Researcher: The target is a DUF2004 domain-containing protein from Paenibacillus: MIAIEDFTRYGNCFFTFIYILGNIQYRSGVMFKTACSDEDFKKTFPMIQNTLLWLEQNIESINMLVENNLPPQADLTVFKEQQVVSFSLIINENHDPPEIHLAYGGDGVYLTATIIDKQLDFVGLNEYS

The starting minibinder is: MIMLAIFPLKIGGEPIHVHIMENDDGTFSVVLINKDTKEKEDLRLDKEELEEFIDELIEKENQ

Co-folded model of the target and the binder:
């Protein structure tokens, strides 16, 4: 179970942490849309912890949803492995459920998926050089 | 290189997606993509520069 001490602060709005999803270790981030003091972070931490637990419990179902909602340009054979290569959390100022952003790897092309309120909101293709 | 975060911002009404990656040497690569125009900007920052850059971006979004 992730602890508050596992997070490293980068300035006023960004934290990194290490997390294991499906036996794979990830280096990930939490971004706050407003300045987040240490006190604010401590108050928000239970929500972050619960979000990560939910993600861990549901990642297989999420991967299936993403596969079934690929944009027309996505080549299913390239993304059939459905393995997350990166994820991050976004915390809005009103502390609604965090947004979850997942990236699925391809050869120079990444599929990104956004989960809002525990539902798949968006799947899109991105190119990185 | 390890992707640490992808986050959407709205700066001046423009949808800017920010990708933060950590390089093997401990520096950070930051890619900003304007989702309307598809224009990209790439930056390579050390830790202190990253902290300042992110804080500035969030301040700009909140204006």
């Amino acid at each position: 179970m992730i602890a508050i001490e596992d997070f490293t602060r980068y300035g006023n709005c960004f934290f990194t942490f290490i997390y294991i999803l499906g036996n794979i270790q990830y280096r990930s981030g939490v971004m706050f849309k407003t300045a987040c003091s240490d006190e604010d972070f401590k108050k928000t931490f239970p929500m972050i912890q619960n979000t990560l637990l939910w993600l861990e419990q549901n990642i297989e179902s999420i991967n299936m949803l993403v596969e079934n909602n690929l944009p027309p340009q996505a080549d299913l054979t390239v993304f059939k492995e459905q393995q997350v290569v990166s994820f991050s959390l976004i915390i809005n100022e009103n502390h609604d459920p965090p947004e979850i952003h997942l990236a699925y790897g391809g050869d120079g092309v990444y599929l990104t998926a956004t989960i809002i309120d525990k539902q798949l909101d968006f799947v899109g293709l991105n190119e990185y050089s | 290189m390890i992707m640490l975060a992808i986050f959407p911002l709205k700066i001046g009404g423009e949808p800017i997606h920010v990708h933060i990656m950590e390089n093997d040497d401990g520096t950070f690569s930051v890619v900003l993509i304007n989702k309307d125009t598809k224009e990209k900007e790439d930056l390579r920052l050390d830790k202190e520069e990253l902290e300042e850059f992110i804080d500035e971006l969030i301040e700009k979004e909140n204006q």

Where does it sit?

Modeller: Its first strand pairs with target Gly29 and runs past Ser86 and Ser88, while its helix covers target Tyr10 through Phe14, Met31 and Lys33. All structures and binding effects here are computed, not measured.

Researcher: The first round makes I2Q, D55S and E61R. Binder Ile2 grazes target Arg27, Asp55 hydrogen-bonds to Asn12, and Glu61 salt-bridges Lys33. Good or bad for binding?

Modeller: Very bad, by prediction. Gln2 rests against target Arg27, but Ser55 hardly reaches Asn12 and Arg61 puts positive charge beside Lys33. Lost bonds and repulsion probably both contribute.

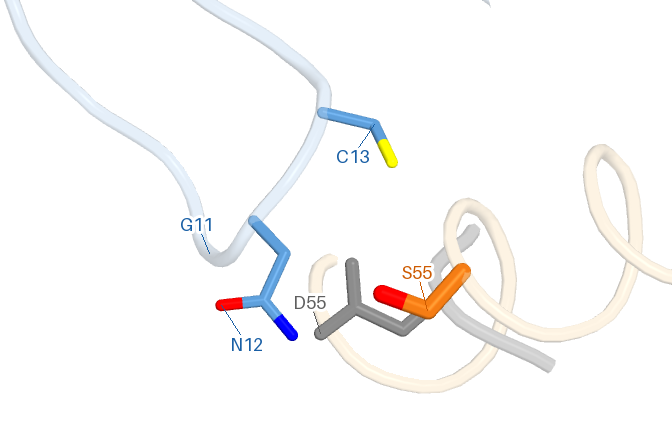
D55S near target Asn12, with the old side chain gray, the new one orange and target residues blue. Here and below, any dashes link polar atoms that lie close in one sampled model; the text goes by what most predictions agree on, which may be fewer bonds.

Researcher: Are L4Y and E51T a gain? Binder Leu4 touches target Arg27 and pairs with Gly29; Glu51 lies against Tyr10 and Gly11.

Modeller: No, they lose predicted binding. Tyr4 moves to target Ser86 and Val109, abandoning the Gly29 pairing, and Thr51 misses Gly11. The strand seems to slip out of place.

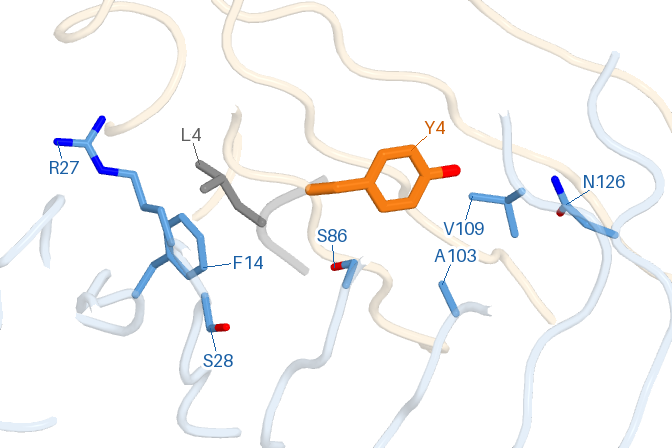
L4Y with target Arg27, Ser86 and Val109.

Researcher: Estimate the effect of M3L and I6M. Binder Met3 contacts target Ser86; Ile6 touches Thr112 and bonds through its backbone to Ser88.

Modeller: They likely improve binding, and this becomes the current lead. Leu3 adds target Tyr110, while Met6 reaches His101, Leu102, Ala103 and Tyr110. Both keep their backbone bonds, so broader nonpolar packing may explain it.

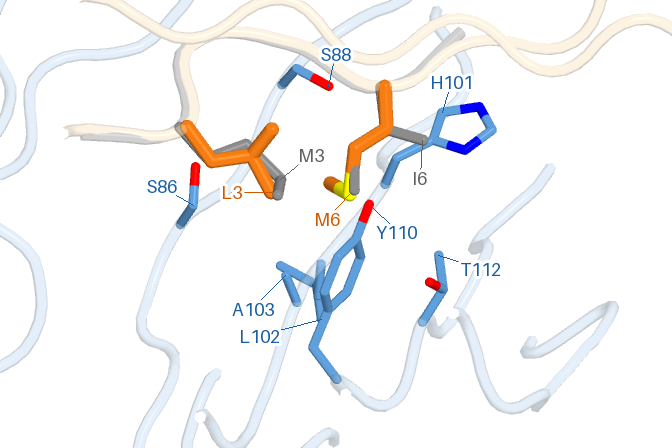
I6M and M3L with target Ser86, His101, Ala103 and Tyr110.

Researcher: Tell me if E22P and E51K compromise binding. Binder Glu22 salt-bridges target Arg27, and Glu51 meets Tyr10 and Gly11.

Modeller: Yes, severely in the model. Lys51 keeps those neighbours, but Pro22 only leans on target Arg27. The salt bridge is gone, and proline, lacking a backbone NH, may disturb the binder's second strand.

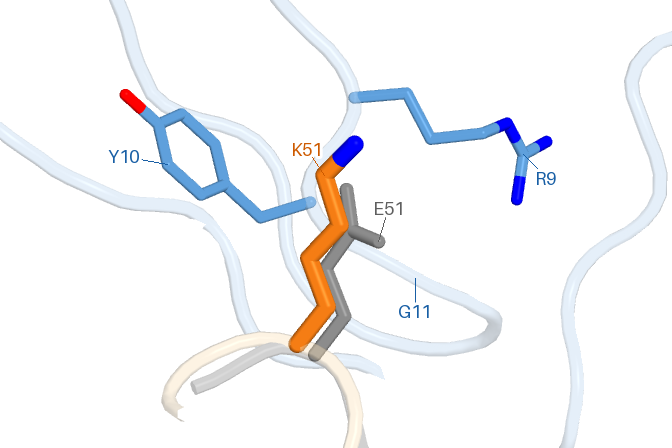
E51K with target Arg9, Tyr10 and Gly11.

Researcher: Do M6Q and L9W make a stronger or weaker binder than the current lead? Binder Met6 lies along target His101 to Ala103 and Tyr110; Leu9 touches Lys33.

Modeller: A weaker one, as predicted. Gln6 hydrogen-bonds to the target backbone but leaves Tyr110, and Trp9 adds Met31. Burying a polar amide may cost more than its bonds repay.

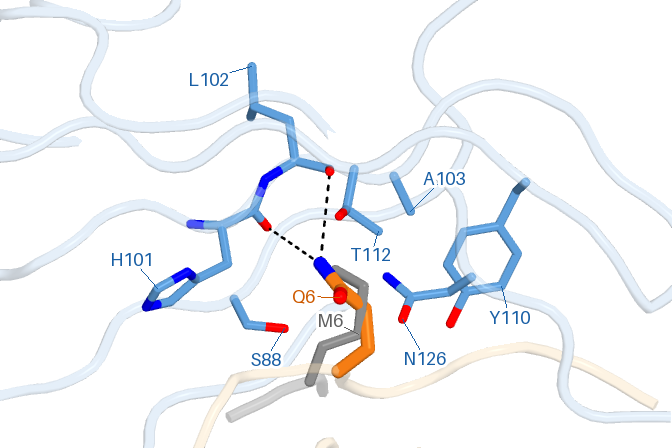
M6Q with target His101, Leu102 and Ala103.

Researcher: L3M and P8A: good or bad? Binder Leu3 contacts target Ser86 and Tyr110; Pro8 touches His101 and bonds through its backbone to Lys33.

Modeller: Bad, the prediction says. Met3 trades target Tyr110 for Tyr128, and Ala8 only brushes Lys33. Proline's rigidity may have held that bond in position.

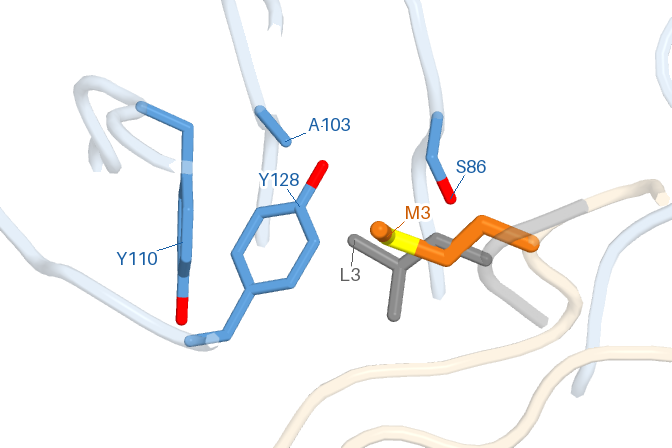
L3M with target Ser86, Tyr110 and Tyr128.

Researcher: Should F7Y with D55S count as a gain? Binder Phe7 sits against target Met31 and Ile90, and Asp55 bonds to Asn12.

Modeller: No, computed binding falls. Tyr7 adds target Phe14, Ser88 and backbone hydrogen bonds, but Ser55 has no lasting partner. Serine is probably too short to replace aspartate here.

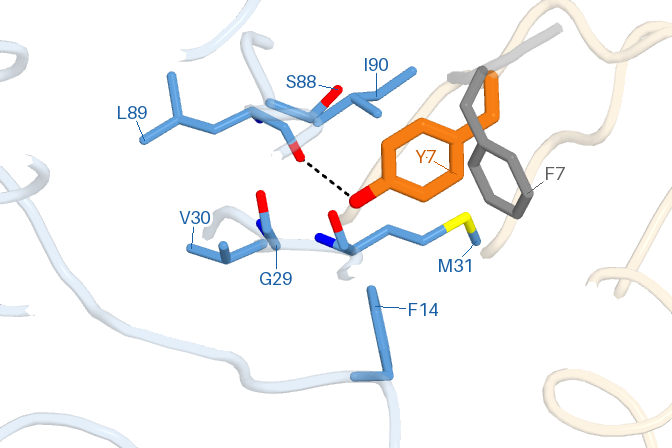
F7Y with target Phe14, Met31, Ser88 and Ile90.

Researcher: What is your estimate for L3E and D55E? Binder Leu3 engages target Ser86 and Tyr110, and Asp55 holds Asn12.

Modeller: They likely impair binding greatly. Glu55 preserves the bonds to target Asn12, whereas Glu3 loses Tyr110 and the backbone bond to Ser86. Binder Met6 sheds contacts too, so I suspect the charge at position 3.

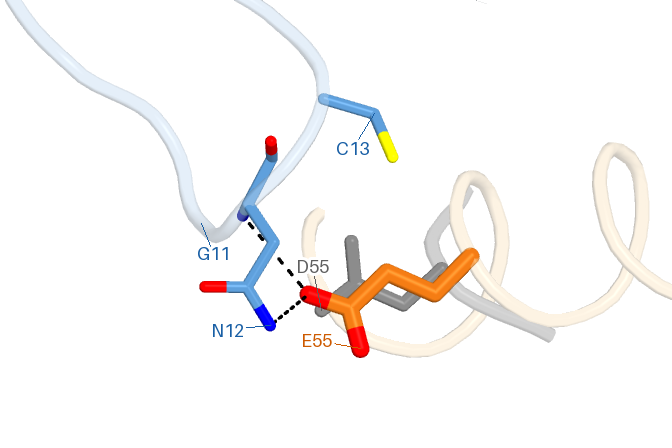
D55E with target Gly11, Asn12 and Cys13.

Researcher: Do F7M, K40Q and D55I compromise binding? Binder Phe7 touches target Met31 and Ile90, Lys40 bonds to Ser129, and Asp55 to Asn12.

Modeller: Yes, in the prediction. Met7 keeps both partners and Gln40 bonds to target Glu127 and Ser129. Ile55 cannot hydrogen-bond through its side chain and scarcely meets Asn12, a plausible cause.

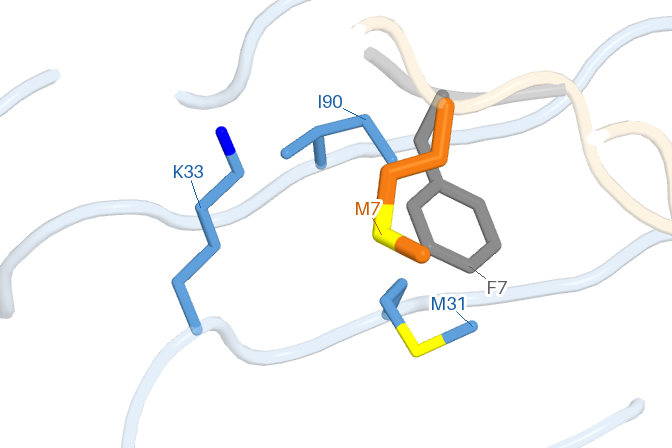
F7M with target Met31 and Ile90.

Researcher: Stronger or weaker with L3P and E51T? Binder Leu3 has its target Ser86 bond and Tyr110 contact; Glu51 spans Tyr10 and Gly11.

Modeller: Weaker, as modelled. Pro3 still touches target Ser86 but loses the bond and Tyr110, and Thr51 reaches only Tyr10. Either loss could matter.

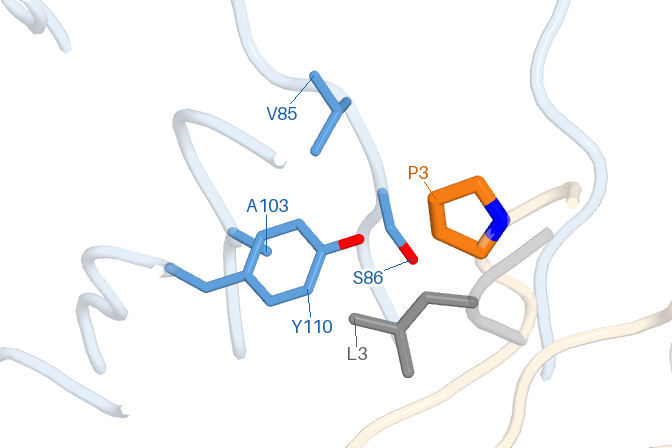
L3P with target Ser86 and Tyr110.

Researcher: Are K47E and E61H good or bad? Binder Lys47 rests on target Tyr10, and Glu61 salt-bridges Lys33.

Modeller: Good, by prediction, and both enter the current lead. Glu47 keeps target Tyr10, while His61 only skims Lys33. Binder Leu4 gains Phe14 and Thr16, though Met6 loses Tyr110 and its Ser88 bond. An acid may suit nearby target Arg9, but the contacts don't settle it.

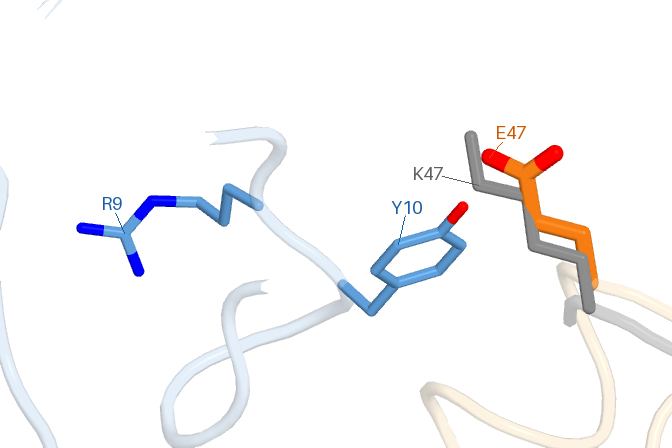
K47E with target Arg9 and Tyr10.

Researcher: Do F28V and I54W gain binding? Binder Phe28 meets target Tyr10, and Ile54 sits against Phe14 and Met31.

Modeller: No, predicted binding drops steeply. The complex cannot be placed reliably, so new contacts are unknown. Tryptophan might crowd the interface, or valine leave a hollow.

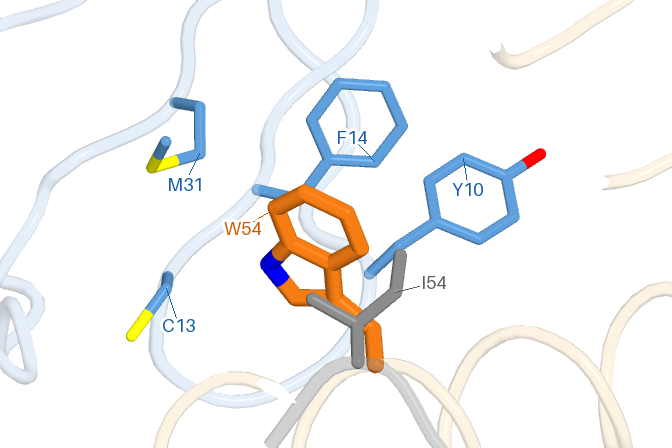
I54W with target Phe14 and Met31.

Researcher: Estimate L3Y, A5R and K35E. Binder Leu3 contacts target Ser86 and Tyr110, Ala5 touches Phe14, and Lys35 grazes Asn126.

Modeller: They likely impair binding badly. All three new residues make only glancing contact, and the strand's bonds to target Gly29 and Lys33 disappear. Bulky side chains at 3 and 5 may dislodge it.

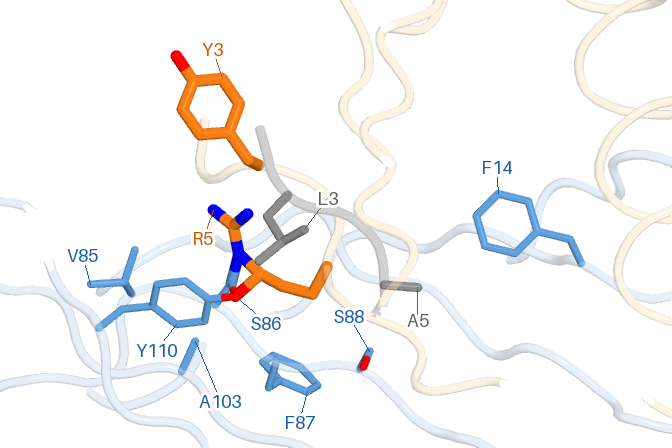
A5R and L3Y with target Phe14, Ser86 and Tyr110.

Researcher: Is binding compromised by L4M and E47H? Binder Leu4 touches target Phe14, Thr16 and Arg27 and pairs with Gly29; Glu47 rests on Tyr10.

Modeller: Yes, heavily in the model. Both replacements keep their partners, although binder Pro8 loses its bond to target Lys33. The contacts don't explain so large a drop.

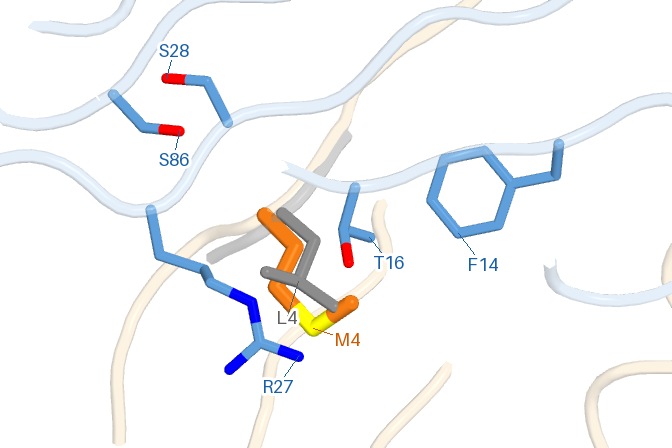
L4M with target Phe14, Thr16 and Arg27.

Researcher: Stronger or weaker with L4F, L50M and E51Y? Binder Leu4 has those same contacts, Leu50 touches target Tyr10 and Phe14, and Glu51 meets Tyr10 and Gly11.

Modeller: Much weaker, by prediction. Tyr51 keeps its neighbours, but Phe4 loses the pairing with target Gly29 and Met50 has no consistent contact. Like tyrosine earlier, a ring at 4 may prise the strands apart.

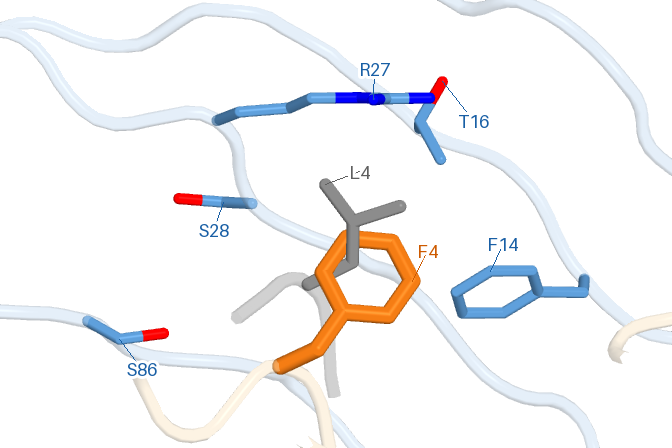
L4F with target Phe14, Thr16 and Arg27.

Researcher: Good or bad: L50E, I58V and N62T? Binder Leu50 touches target Tyr10 and Phe14, Ile58 covers Cys13, Met31 and Lys33, and Asn62 bonds to Lys33's backbone.

Modeller: Very bad, as computed. Glu50 merely brushes target Tyr10, Val58 misses Met31, and Thr62 loses its bond. The helix probably suffers from thinner packing and a charge beside aromatic rings.

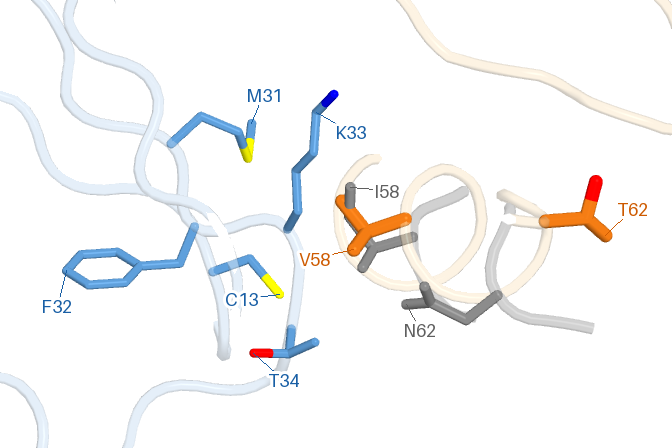
I58V and N62T with target Cys13, Met31 and Lys33.

Researcher: Are A5V, F7V and M21F a gain? Binder Ala5 touches target Phe14, Phe7 meets Met31 and Ile90, and Met21 has no stable partner.

Modeller: Yes, they gain predicted binding and join the current lead. Val5 adds target Met31 and Ser88, Val7 keeps both partners, and Phe21 reaches Tyr128. Valine favours strands and may fit snugly here, though no swap can be credited alone.

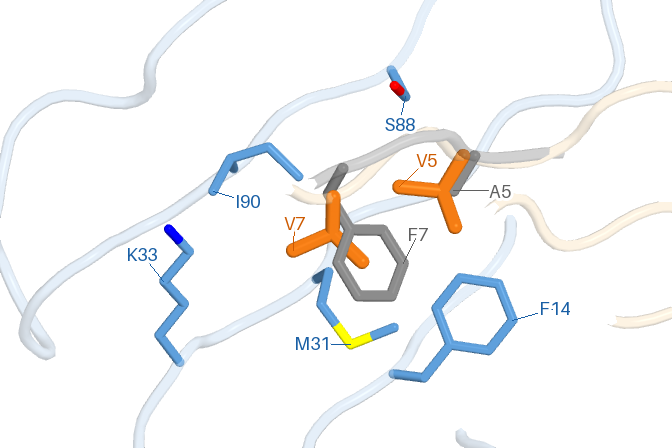
A5V and F7V with target Phe14, Met31, Ser88 and Ile90.

Researcher: Which design is best overall?

Modeller: That one, confidently modelled and predicted to bind far better than the start. It carries M3L, A5V, I6M, F7V, M21F, K47E and E61H: MILLVMVPLKIGGEPIHVHIFENDDGTFSVVLINKDTKEKEDLRLDEEELEEFIDELIEKHNQ

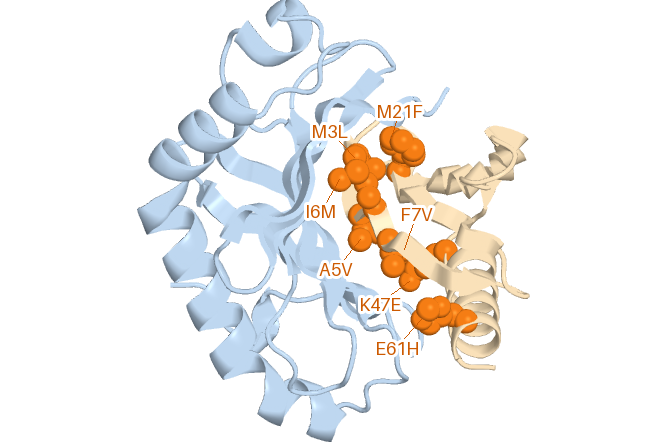
The final complex, target pale blue and binder pale orange, with changed side chains as orange spheres.

Researcher: What does this target want from a binder?

Modeller: The predictions favor a nonpolar first strand with backbone bonds to target Ser86, Gly29 and Lys33: leucines at 3 and 4, valines at 5 and 7, methionine at 6 and proline at 8. They also favor binder Leu50, Ile54 and Ile58 over the target's Phe14 and Met31 patch, with Phe28 and Glu47 at Tyr10 and Phe21 at Tyr128. Around that, binder Glu22, Asp55 and Asn62 supply polar partners for target Arg27, Asn12 and the Lys33 backbone.

Swaps always came in groups, so individual blame is tentative. Still, the predictions favor avoiding charge at binder positions 3, 5 and 50, rings at 3, 4 and 54, proline at 3 and 22, arginine facing target Lys33, and side chains at 55 that cannot bond to Asn12.